The target was an HTH marR-type domain-containing protein from Eubacteriales.

Target sequence: METLAEKKVKKFDMDAFYNIKNEVAELENRKIIRPRHLTEKLPIVKAHLSIRANNLLVSLNKSPMNMTEVAQQTALQKANATKYIDKMISKGFVYRFQKEKDRRNIYIGLTPLGKELVENTFEMLHGNLEEQLDKHTTEEERIKLTECYEYIYDILTRFD

Starting minibinder, 63 residues: MKNYSRSEKILYFFYYLDFYRYLLQYYRENGIDGDDDDDKLTVEEADKYFKNFSKVLKKYFFD

Nothing here was measured: all structures and effects on binding are computed predictions.

## Variant 1: V56I

Once V56I was introduced, the design became a much tighter binder in the prediction. Val56, in the binder's second helix, had rested on the target's Val58 and Ser59. Isoleucine kept these contacts and also reached Asn55 and Gln73, suggesting that its extra carbon filled space that valine left open. This variant became the reference, the best design so far and the basis for further substitutions.

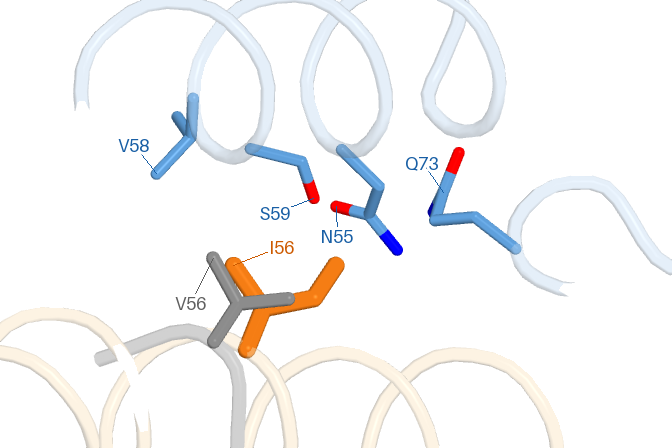
V56I beside target Asn55, Val58, Ser59 and Gln73, with the old side chain gray, the new one orange and target residues blue. Dashes in these pictures mark polar contacts in a single prediction; the text counts only contacts that most of the models share.

## Variant 2: Y4S

Here Y4S kept predicted binding steady. Tyr4, in the binder's N-terminal loop, had lain against the target's His126, whereas the small serine found no lasting partner. The ring's contact therefore seemed dispensable. The reference kept Tyr4.

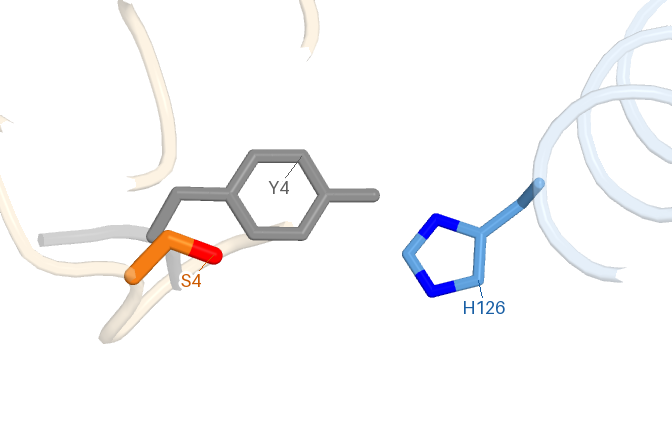
Y4S near target His126.

## Variant 3: Y49M

With Y49M in place, the binder was predicted to fall far below the reference. In its second helix, Tyr49 had packed against the target's Ile51 and Arg52. Methionine gave up Ile51 but touched Arg52, Asn55, Thr74 and Ala75, while the binder's first helix lost contacts with target Ile33 and Pro35. A flexible chain may have seated the binder less well than a rigid ring, despite its new partners. Tyr49 stayed.

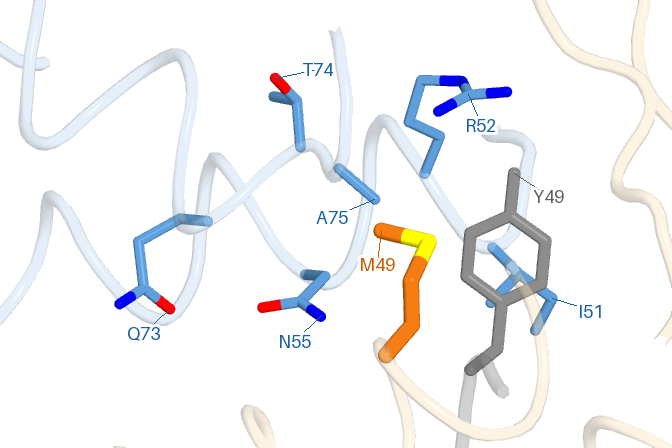
Y49M among target Ile51, Arg52, Asn55, Thr74 and Ala75.

## Variant 4: G34V+D35N

Applied to this binder, G34V+D35N was predicted to be neutral. In the loop between the helices, Gly34 had only grazed the target's Ser50, and Asp35 had hydrogen-bonded to target Tyr84. Val34 instead made a backbone hydrogen bond with target Arg52, against which Asn35 also packed. The loop apparently traded contacts without net benefit, and the pair was not kept.

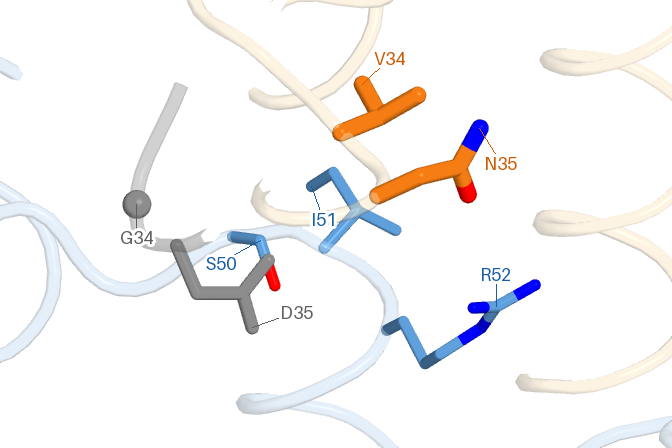
G34V+D35N near target Ser50, Ile51 and Arg52, with the old binder laid onto the new pose.

## Variant 5: F14W+Y16W

For predicted binding, F14W+Y16W was very harmful. In the binder's first helix, Phe14 had met the target's Tyr149 and Tyr153, and Tyr16 had met Phe122 and Leu125. The variant could not be placed reliably on the target, so its contacts were unknown. Tryptophan may have been too bulky at one or both sites. Neither substitution was retained.

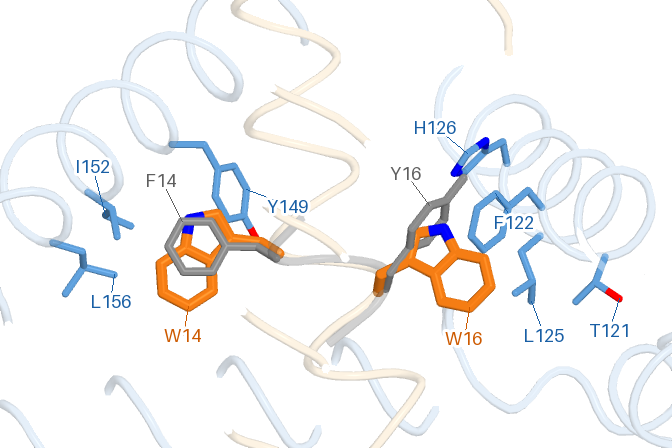
F14W+Y16W with target Phe122, Leu125, His126 and Tyr149.

## Variant 6: Y22E+N52Q

Consider Y22E+N52Q, which improved predicted binding. Tyr22, in the binder's first helix, had lain against the target's Asn29, Ile33 and Pro35. Glutamate kept the Pro35 contact and hydrogen-bonded to Asn29. In the second helix, Asn52 had bonded to the backbone of target Gln73, while the longer glutamine bonded to Asn55. The binder's Gly34 also gained backbone hydrogen bonds with target Ile51 and Arg52.

Better-matched polar groups could explain the gain, though neither substitution could be credited alone. Both joined V56I in the new reference.

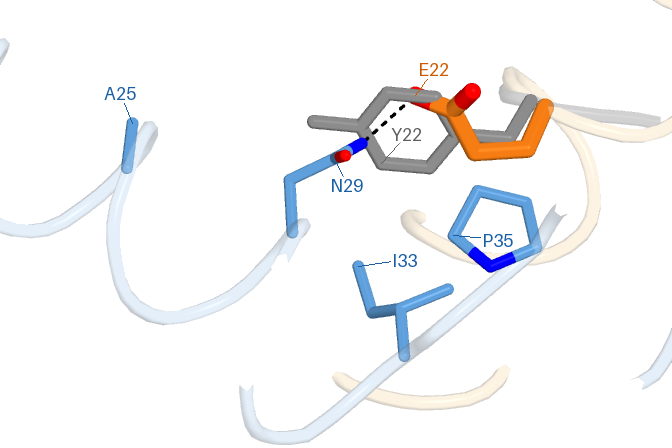
Y22E beside target Asn29, Ile33 and Pro35.

## Variant 7: I56V

Once I56V was introduced, the design became a far weaker binder in the model. Valine held on to the target's Val58 but lost Asn55 and Gln73, and the binder's Gly34 lost its backbone bonds to the target. The reversal supported the idea that isoleucine's added reach mattered, and Ile56 remained.

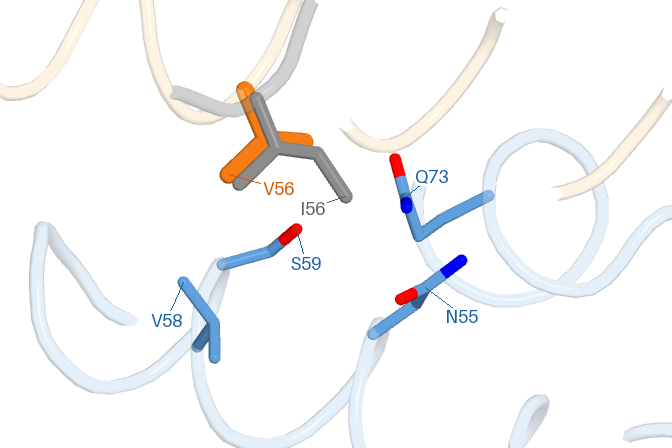
I56V beside target Asn55, Val58, Ser59 and Gln73.

## Variant 8: D18R

Here D18R left computed binding about level. Asp18, in the binder's first helix, had sat near the target's similarly charged Glu28. Arginine formed a salt bridge with Glu28, bonded to the backbone of target Ala25 and kept the contact with Ile33. These attractive-looking changes did not explain the flat result, although the cost of desolvating charges can offset a salt bridge. The reference kept Asp18.

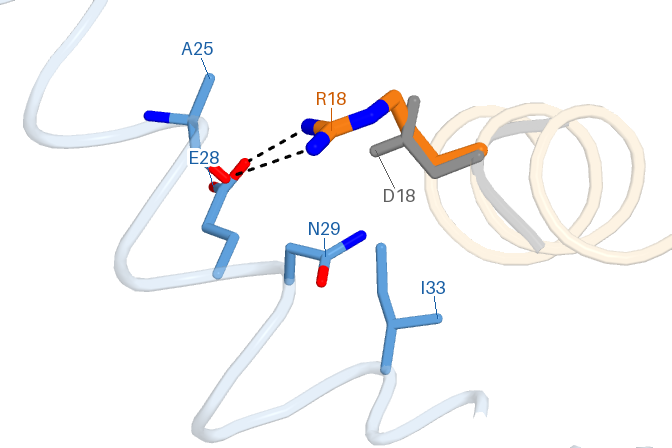
D18R with target Ala25, Glu28 and Ile33.

## Variant 9: Y15F+Y20F

With Y15F+Y20F in place, the modelled binder underperformed the reference by a wide margin. Each substitution removed a hydroxyl from the first helix. Tyr15 had hydrogen-bonded to the target's Asn128 and the backbone of Leu125. Phe15 lost these bonds and the Ile32 contact, but still packed on Ile33, Leu125 and Leu129. Tyr20 had bonded to target Asn55, whereas Phe20 leaned on Ile51. At least one hydroxyl was probably important, and both tyrosines stayed.

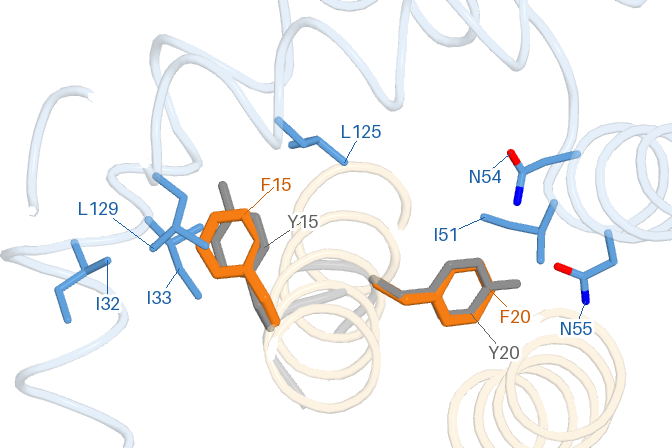
Y15F+Y20F among target Ile32, Ile33, Ile51, Asn55, Leu125 and Leu129.

## Variant 10: D18R+G34P

Applied together, D18R+G34P was predicted to be detrimental. The binder's Arg18 again paired with the target's Glu28. In the loop, Pro34 lay against target His48 and Ser50, without glycine's backbone bonds to Ile51 and Arg52. Since D18R alone had been neutral, the loss pointed to the proline or the combination, perhaps through a shifted loop. The reference was unchanged.

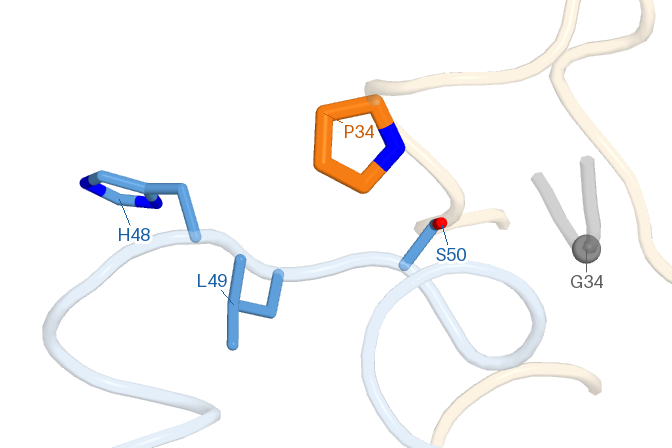
G34P near target His48, Leu49 and Ser50, with the old binder laid onto the new pose.

## Variant 11: Y26L+D36H

For binding as computed, Y26L+D36H was severely harmful. Tyr26, late in the binder's first helix, had covered the target's Thr39 and Glu40. The loop's Asp36 had hydrogen-bonded to target Ser50 and Tyr84 and formed a salt bridge with Lys91. No trustworthy pose emerged for the variant. Losing the ring, the negative charge or both could have been responsible, and the pair was dropped.

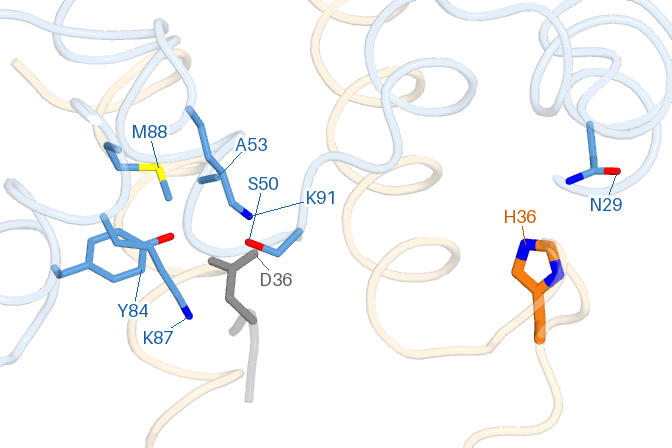
D36H near target Ser50, Tyr84, Lys87 and Lys91, with the variant laid onto the earlier design's pose.

## Variant 12: I10E+K59N

Consider I10E+K59N, which greatly worsened predicted binding. Ile10, in the binder's first helix, had packed against the target's Glu150 and Tyr153. Glutamate made no stable contact, and the binder's nearby Arg6 lost its salt bridges to target Glu150 and Asp154. In the second helix, Asn59 engaged target Lys62, which Lys59 had only brushed. Placing an acid beside an acidic patch was the likelier cause, though it was not tested alone. Neither change was kept.

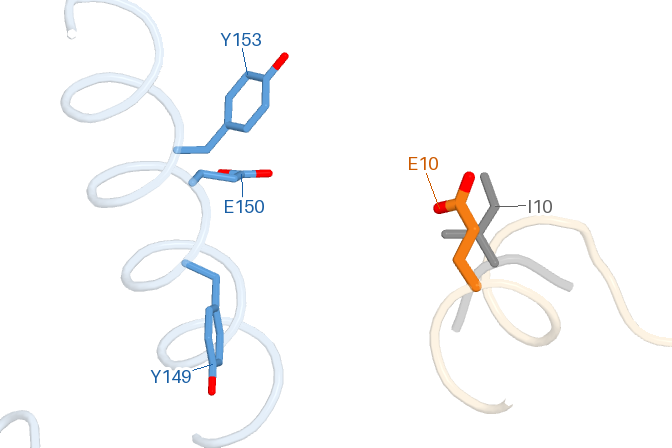
I10E beside target Tyr149, Glu150 and Tyr153.

## Variant 13: Y26E

Once Y26E was introduced, the design was expected to bind much more weakly. Glutamate scarcely reached the target's Thr39 and lost Glu40, and the backbone bonds of binder Gly34 disappeared. The site seemed to need tyrosine's broad ring, and repulsion from Glu40 may have added to the loss. Tyr26 remained.

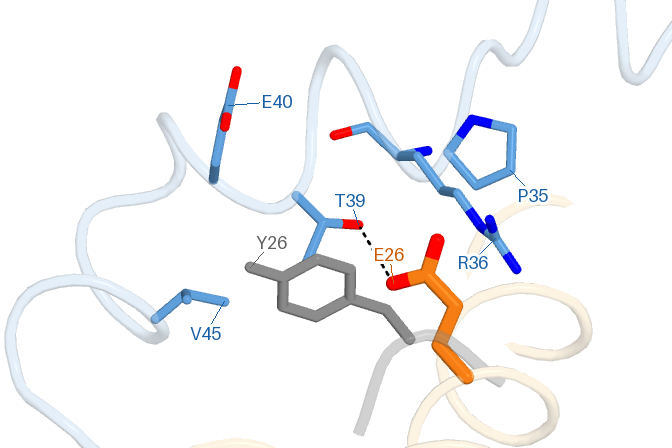
Y26E near target Thr39 and Glu40.

## Variant 14: Y26H+G34S

Here Y26H+G34S lowered predicted binding. The binder's His26 kept the target's Thr39 but not Glu40. Ser34 rested on target Ser50 in place of glycine's backbone bonds to Ile51 and Arg52. A smaller ring and a displaced loop were both plausible causes, and the reference stood.

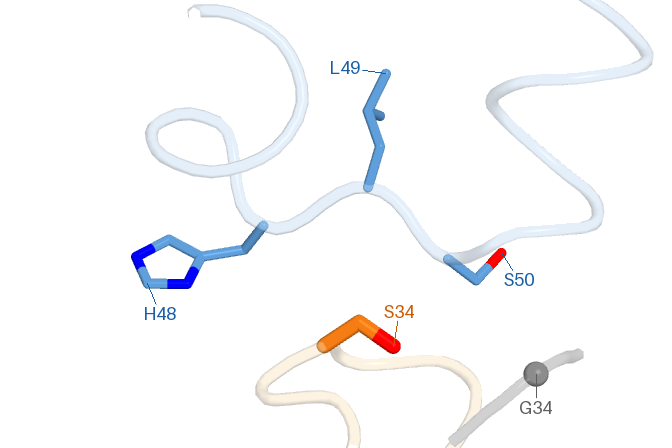
G34S near target His48, Leu49 and Ser50, with the old binder laid onto the new pose.

## Variant 15: G34P

With G34P in place, the binder appeared to match the reference in the prediction. This time Pro34 preserved the backbone bonds with the target's Ile51 and Arg52, and also packed on Ile51. Proline itself was thus tolerated, and the contacts left unclear why it had fared worse alongside D18R. The reference kept Gly34.

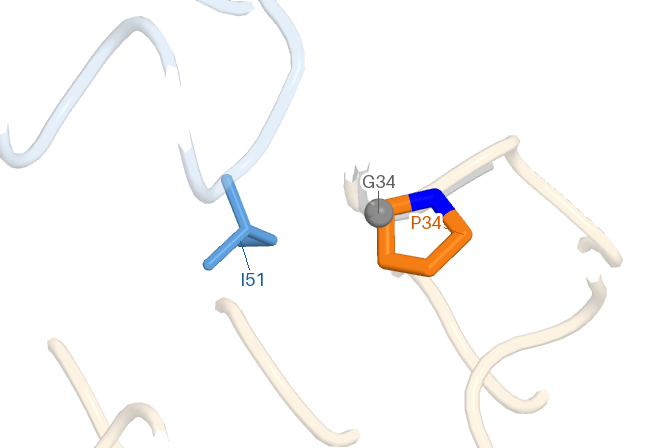
G34P beside target Ile51.

## Variant 16: F19M+Q52L

Applied to this binder, F19M+Q52L was predicted to weaken binding. In the first helix, Met19 touched the same target residues as Phe19: Ile33, Leu38, Thr39, Leu42 and Leu125. Its binder neighbors Tyr15 and Asp18, however, lost Ile33. Leu52 packed on target Gln73 but could not replace glutamine's hydrogen bond to Asn55. Either looser nonpolar packing or the missing bond might have accounted for the decline, and the pair was discarded.

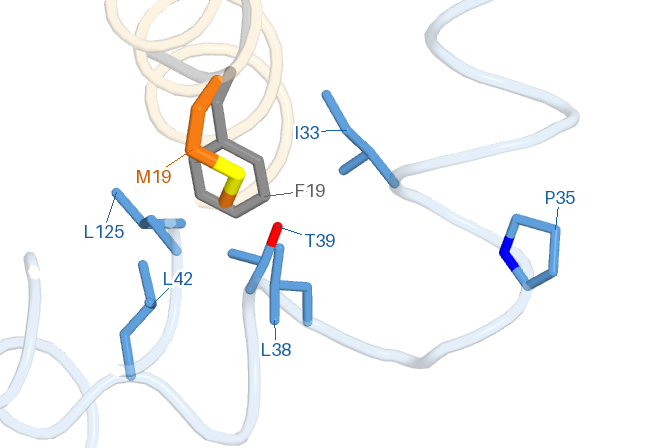
F19M among target Ile33, Leu38, Thr39, Leu42 and Leu125.

## Variant 17: R6A

For predicted binding, R6A was strongly harmful. Arg6, at the start of the binder's first helix, had formed salt bridges with the target's Glu150 and Asp154. Alanine, short and uncharged, had no steady partner, suggesting that this charge pairing anchored the end of the helix. Arg6 was retained.

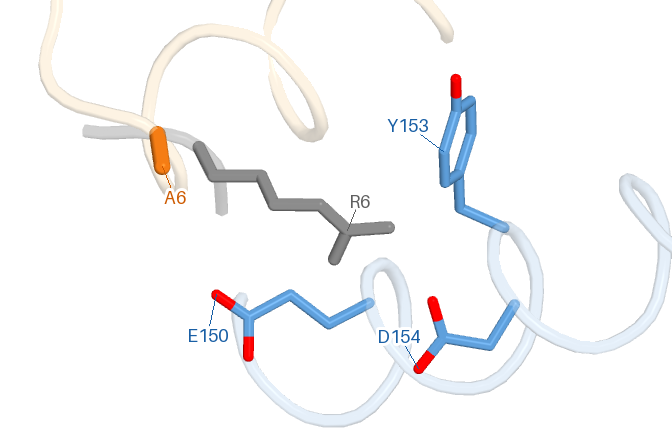
R6A near target Glu150, Tyr153 and Asp154.

## What the target favored

The best design was variant 6, carrying Y22E+N52Q+V56I. It was predicted to bind far better than the starting design, with a confidently modelled interface.

Final sequence: MKNYSRSEKILYFFYYLDFYRELLQYYRENGIDGDDDDDKLTVEEADKYFKQFSKILKKYFFD

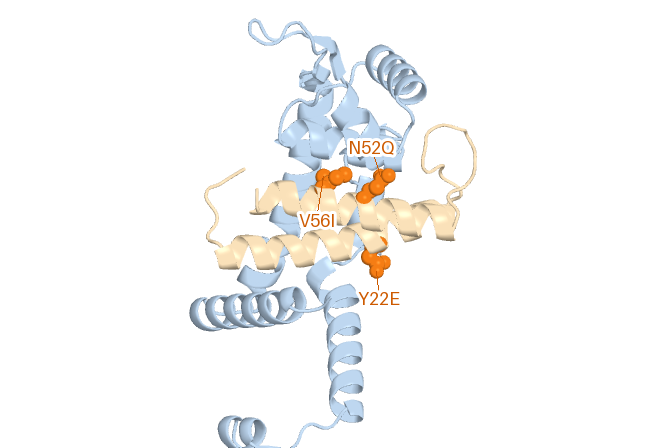
The final complex, with the target pale blue, the binder pale orange and side chains that differ from the start as orange spheres.

Single substitutions gave the clearest evidence. The predictions favored a positive arginine at binder position 6 against the target's Glu150 and Asp154, tyrosine at 26 over Thr39 and Glu40, tyrosine at 49 against Ile51 and Arg52, and isoleucine at 56 spanning Asn55, Val58 and Gln73.

Paired substitutions suggested, less firmly, keeping nonpolar side chains at binder positions 10 and 19, hydroxyl-bearing rings at 15 and 20, and an acid at 36 near the target's Lys91. Glu22 and Gln52, hydrogen-bonded to target Asn29 and Asn55, were favored together. Binder positions 4, 18, 34 and 35 tolerated some changes without gain, though changes tolerated separately could be costly in combination.

The predictions argued against paired tryptophans at binder positions 14 and 16, acids at 10 or 26 beside the target's own glutamates, and replacing the main anchoring side chains with smaller or more flexible ones.